The antibody covered a surface of aromatic and acidic side chains on a DUF3887 domain-containing protein from Flavobacteriales, where several strands met neighbouring helices and loops.

Target sequence: MKTSIKILALMLMMITSCDMNTRLTTTELTEQVQEHILEKWEELYSEEELDEVELKSFILVHKSDNEYSGVLETIEYGEEYSYTVSVIYDGEYFSWEILY

Starting antibody Fv: VH: QVQLVQSGAEVKKPGASVKVSCKASGYTFDNYVISWVRQAPGQGIEWMGWIASFLDETNYAQKVQGRVTMTTDRSTSTAYMDLRSLRSDDTAVYYCARGPRLPLFGEPRGYTMDVWGQGTTVTVSS VL: DVVMTQSPLSLPVTLGQPASISCRSSQSLLFNNSINYLNWFQQRPGQSPRRLIYKASNRDSGVPDRFSGSGSGTDFTLKISRVEAEDVGFYYCMQGLQAPPTFGGGTKVEIK

Predicted starting complex, target first:
């Protein structure tokens, strides 16, 4: 199976709050999660494929406690797409997953 | 130039089967879904199903579930729709149509049909 | 299934005058507060359908700019700013958000 659509539903986590015990704001978390999404894409896709992808926006909304809901918007081969992203962030670690 | 070319008209008796072909050209076949719709004489448009050959996935309308099989031959960039146990109310023009393009980061979302075949008239009469 | 209701069913128009077709869905077509999955198709007499508008307001390549789509959620409109003779035929909206995709009943545009 070539397409990595289902591979991208899988994600990971990371540790970004090493900066002194301060919980990231939603804006700061958004930037960190976006950076990790882009890094993961570079691992999964060729430069040729990514040249056809533009990240339009990524926005998180804090839902409750450690749960955040995000919208990721792209242009892929000239067409707009929107994805729902689930983010869990406990103050030290976060994980993200693109939902179906 | 993106193009979908369908097989010719068919006349069938009730209880028979029909297999319509749809040959695609001018684009990467594996990157797009192929949908099948039909339009009975003087009627609107009815969706029958779609196939995403790269994902090996099909989705059929409930009304034709159990009577339809959609397949592709990726080596010839051709989609097929096989409708069995034909009835007089299956008389229609059958269209294949391209779309949507498979998204890179998730499951296919958003039905659309940006390029259409010329249509295949299937007449079912006793 | 999402029900698509078009009005009017028949639309006689005078050449050079504007025309407007309404499409209403039984459920919102707005995904992620971002994309409305609403399509407009034109079917000229004796021809295959042709996509005019996708995602409610995006004109397909080669579609004249006298065609425009608008609306969000459940209410959508296709407008022809100045009707030409070649615009005669049937127009269909289709929702593409939820399976199965469903079409409106069509609007016949004809010159009076």

A structure prediction model supplied every structure and binding outcome described here; none was measured. Numbering runs sequentially along each chain, not by an antibody scheme.

At the start, heavy-chain CDR-H3 lay against target W41, Y45, Y77, Y81 and Y83, while CDR-H2 reached the target's N-terminus. Light-chain loops met the polar strand residues, including target E73, E79 and S82. Each step was compared with the parent sequence, the best design up to that point.

## Step 1: The start of CDR-H3

Heavy-chain R101H+L102Y+P103N greatly reduced predicted binding. In the parent sequence, R101 lay against target Y77 and made a backbone hydrogen bond to Y81, L102 grazed target Y81, and P103 rested on target Y81 and Y83. The variant could not be placed reliably and was dropped. Losing proline's rigidity may have contributed, although the substitutions were not separated.

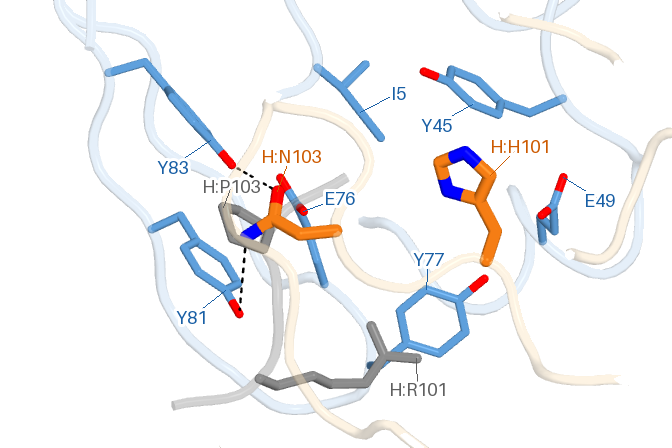
Heavy-chain P103N and R101H near target Y77, Y81 and Y83, with old side chains gray, new ones orange and target residues blue. In every panel, a dashed line is a polar contact in that particular model; the description keeps to bonds found in a majority of the models.

## Step 2: Both CDR3 loops

Heavy-chain E107G + light-chain P101L was predicted to weaken binding and was not kept. The glutamate had leaned on target Y100, whereas the proline had no stable target contact. With the new pose uncertain, the contacts could not show which substitution was responsible.

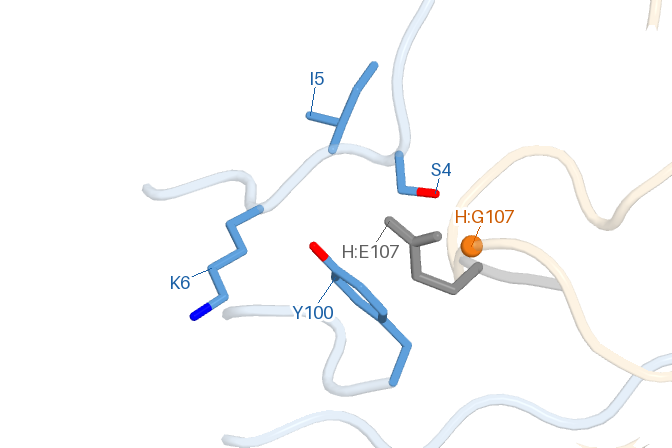
Heavy-chain E107G near target K6 and Y100.

## Step 3: Two phenylalanines

With heavy-chain F54L+F105A, predicted binding was reduced, and the parent sequence stayed. F54 had touched target K2 and T3, while F105 had nestled among target W41, Y45, V53, E76 and Y83. No dependable pose emerged, but alanine's methyl group would probably leave much of that largely hydrophobic pocket empty.

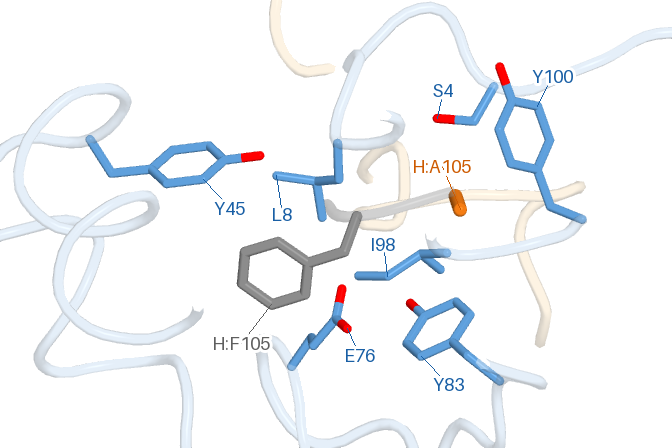
Heavy-chain F105A with target Y45, E76 and Y83.

## Step 4: Proline and threonine in CDR-H3

Heavy-chain F105P+E107T sharply reduced predicted binding and was discarded. It replaced both the ring in the pocket and the side chain against target Y100, and the model found no convincing arrangement. Proline has little reach and restricts the backbone, so it may have disturbed both packing and loop shape.

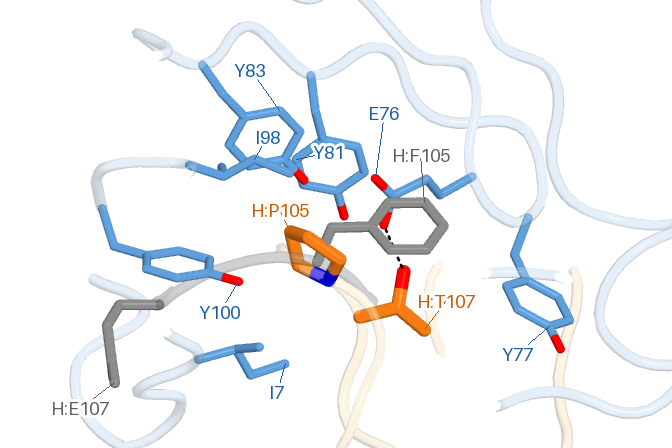
Heavy-chain F105P+E107T with target E76, Y83 and Y100.

## Step 5: Leucine and tyrosine in CDR-H3

Heavy-chain R101L+F105Y was predicted to weaken binding greatly and was set aside. Leucine removed the positive charge beside target Y77, and tyrosine added a hydroxyl to the ring that had contacted target W41 and V53. Burying a hydroxyl without a partner is costly, but the uncertain pose left that explanation a conjecture.

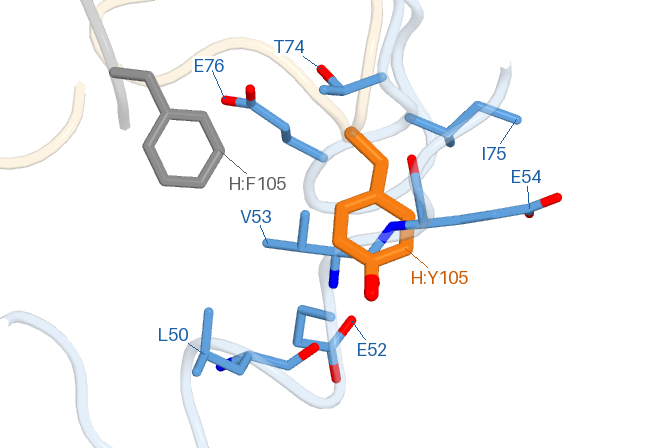
Heavy-chain F105Y laid onto the parent sequence's pose, near target V53, T74 and E76.

## Step 6: CDR-H3 and CDR-L1

After heavy-chain F105V + light-chain F31N+S34N, predicted binding fell steeply, and the parent sequence was retained. Light-chain F31 had covered target S82, and light-chain S34 had hydrogen-bonded to target E73. The variant had no reliable placement; disturbing those contacts or underfilling the pocket with valine could each have mattered.

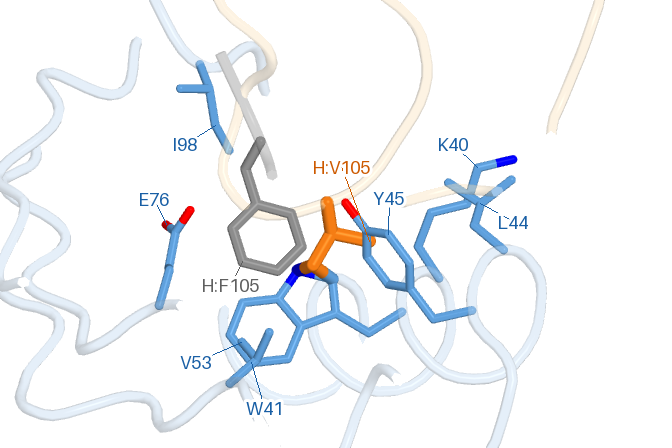
Heavy-chain F105V with target W41, Y45 and V53.

## Step 7: Two isoleucines

Heavy-chain R101I+F105I strongly reduced predicted binding and was rejected. The former contacts with target Y77 and the pocket could not be followed into a trustworthy pose. Isoleucine is hydrophobic but branched, which hinted that the pocket preferred a flat ring, though the lost arginine was another possible cause.

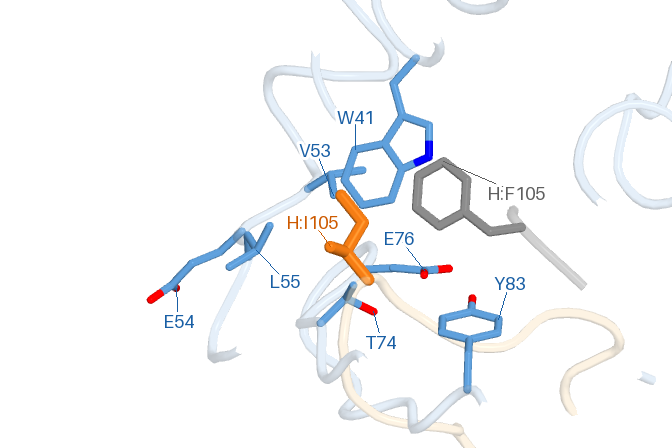
Heavy-chain F105I laid onto the parent sequence's pose, near target W41, V53 and Y83.

## Step 8: CDR-H1 and CDR-H3

Heavy-chain V33L+E107G improved predicted binding, and the variant became the parent sequence. Neither valine nor leucine at position 33 held a target contact, and glycine only brushed target Y100, where glutamate had packed. These contacts did not explain the gain. Since E107G also appeared in step 2, its accompanying substitution apparently mattered.

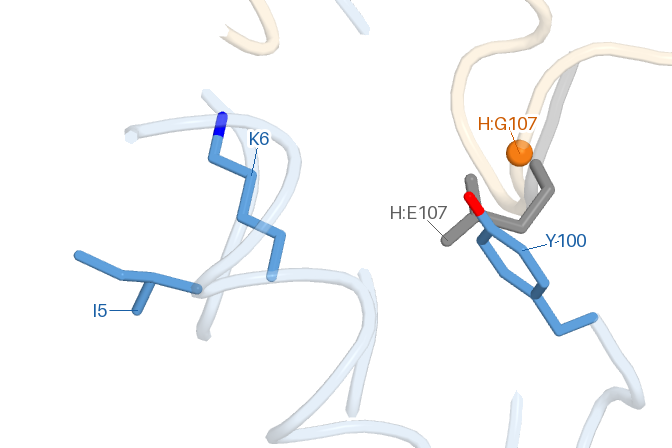
Heavy-chain E107G beside target I5, K6 and Y100.

## Step 9: A hydroxyl in CDR-H1

Heavy-chain Y32F left predicted binding essentially unchanged and was not adopted. Neither ring engaged the target consistently, so the hydroxyl probably contributed little to recognition.

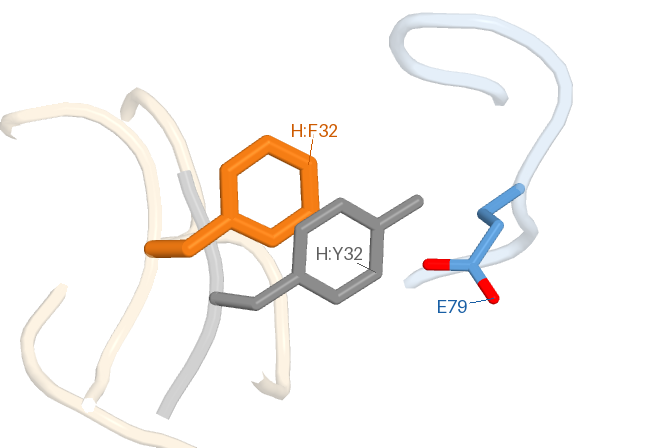
Heavy-chain Y32F with target E79.

## Step 10: Two aspartates and a methionine

Heavy-chain N31D+F54M + light-chain N33D was predicted to strengthen binding, and all three were carried forward. In CDR-H2, methionine lay against target T3, just as phenylalanine had. The two CDR1 positions lacked persistent target contacts before and after. Flexible methionine may have fitted more easily, but no single substitution could be credited.

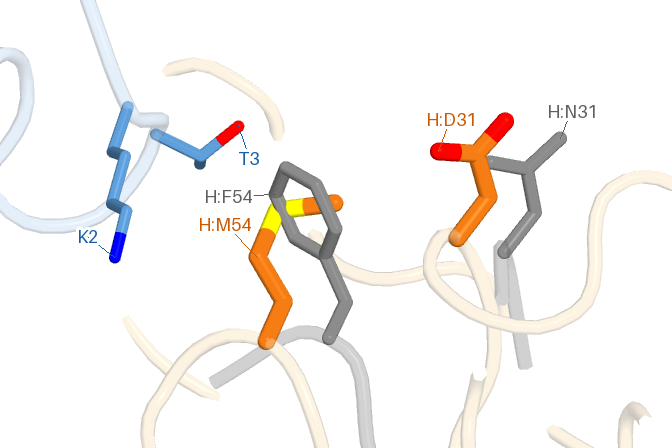
Heavy-chain F54M and N31D with target K2 and T3.

## Step 11: Valine in CDR-L3

With light-chain A99V, predicted binding was improved, and valine entered the parent sequence. The position had no steady hold on the target in either form. Elsewhere, heavy-chain L55 regained contact with target T3, and heavy-chain R109 settled against target Y81. The larger side chain may therefore have acted indirectly, by adjusting the binding loops.

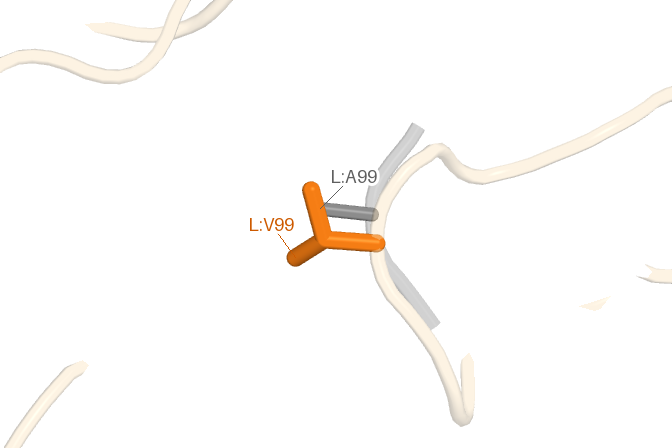
Light-chain A99V, with no target residue near enough to be drawn.

## Step 12: CDR-H2 and CDR-L1

Heavy-chain L55Y + light-chain S34K greatly reduced predicted binding, and neither was kept. Leucine had touched target T3, and serine had hydrogen-bonded to target E73. Lysine could in principle pair with that glutamate, but it may have been too long, or tyrosine too bulky. The pose was too uncertain to decide.

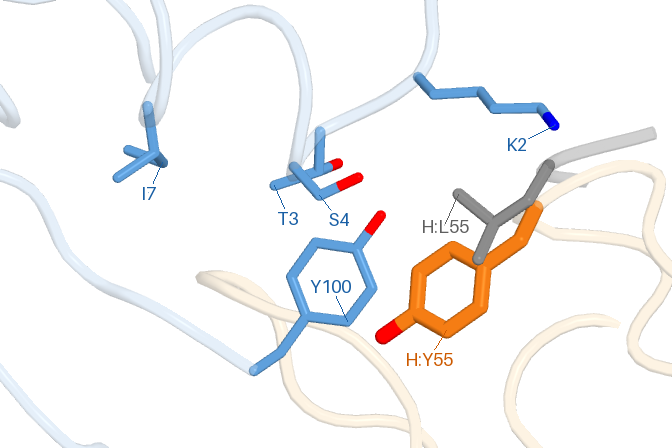
Heavy-chain L55Y near target T3, S4 and Y100.

## Step 13: Heavy-chain position 103

Heavy-chain P103Y was predicted to weaken binding severely and was dropped. Proline's compact ring had fitted against target Y81 and Y83, whereas the tyrosine variant could not be confidently positioned. This lone substitution suggested that proline's small size, its backbone constraint, or both suited the site.

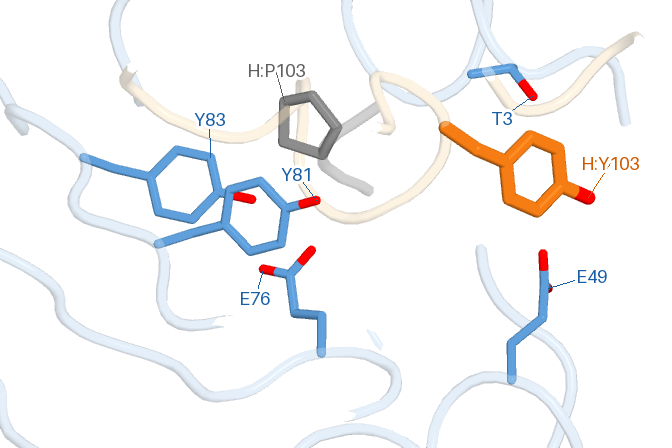
Heavy-chain P103Y laid onto the parent sequence's pose, near target Y81 and Y83.

## Step 14: Two aliphatic side chains

With heavy-chain L104A + light-chain I35F, predicted binding was much reduced, so the parent sequence stood. Alanine preserved leucine's backbone hydrogen bonds to target Y45 and E76 and still touched Y45, but lost the packing against E76 and Y77. Light-chain F35 kept isoleucine's contact with target E80 but not Y81.

The pose also shifted. Heavy-chain F105 gained target L72 and I98, while heavy-chain M54 and L55 left target T3 and heavy-chain E57 lost its hydrogen bond to target Y100. The backbone bonds were apparently not enough to maintain the fit.

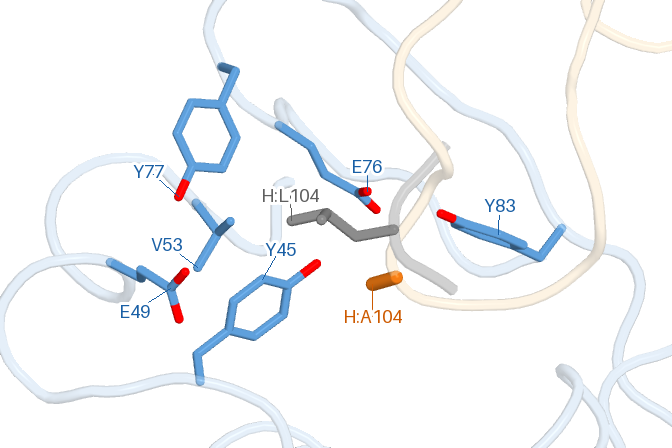
Heavy-chain L104A with target Y45, E76 and Y77.

## Step 15: One ring added, one removed

Heavy-chain L104F + light-chain F31T sharply reduced predicted binding and was not retained. Leucine had fitted against target Y45, E76 and Y77, and the light-chain ring against target S82. Without a credible new pose, crowding at the first site and lost packing at the second both remained possible.

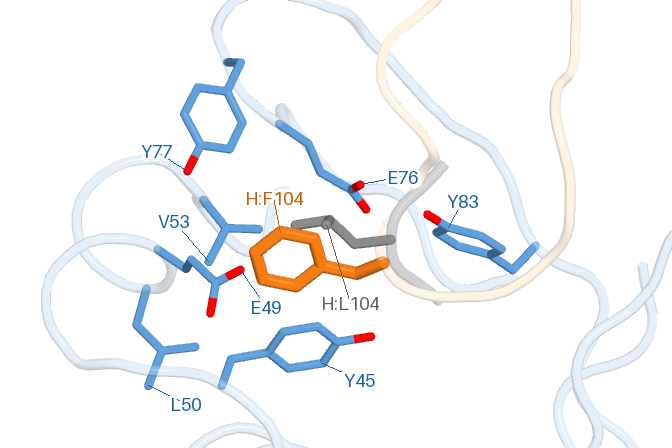
Heavy-chain L104F near target Y45, E76 and Y77.

## The resulting design

The best design came from step 11. It carried heavy-chain N31D+V33L+F54M+E107G and light-chain N33D+A99V, and its predicted binding was greatly improved over the start, with a confidently modelled interface.

Final sequence: VH: QVQLVQSGAEVKKPGASVKVSCKASGYTFDDYLISWVRQAPGQGIEWMGWIASMLDETNYAQKVQGRVTMTTDRSTSTAYMDLRSLRSDDTAVYYCARGPRLPLFGGPRGYTMDVWGQGTTVTVSS VL: DVVMTQSPLSLPVTLGQPASISCRSSQSLLFNDSINYLNWFQQRPGQSPRRLIYKASNRDSGVPDRFSGSGSGTDFTLKISRVEAEDVGFYYCMQGLQVPPTFGGGTKVEIK

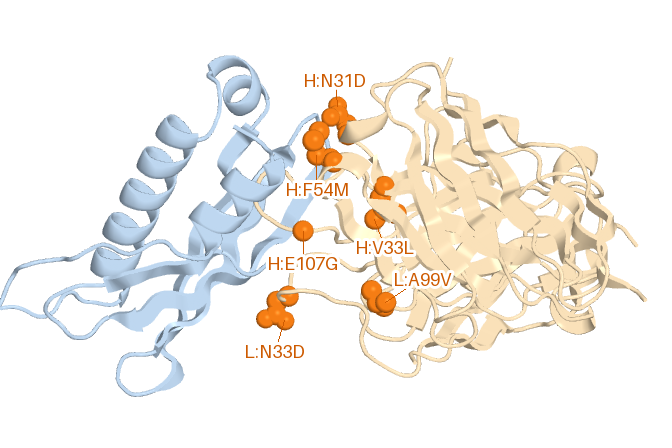
The final complex, with the target pale blue, the antibody pale orange and side chains differing from the start as orange spheres.

The predictions favored a conserved heavy-chain core: arginine at 101 against target Y77, compact proline at 103 against target Y81 and Y83, leucine at 104 against target Y45, E76 and Y77, and phenylalanine at 105 in the pocket. Around it, hydrophobic heavy-chain M54 and L55 covered target T3, and heavy-chain E57 and R109 hydrogen-bonded to target Y100. Along the strands, light-chain F31 and I35 supplied nonpolar packing, the small polar N32 and S34 bonded to target S82 and E73 respectively, and light-chain K55 formed a salt bridge with target E79.

The predictions disfavored every variant that replaced heavy-chain R101, P103, L104 or F105, as well as those altering heavy-chain L55 or light-chain F31, S34 or I35, although only P103Y was tested alone. They favored leaving those contacts intact and making modest substitutions at the edge of the interface or outside it.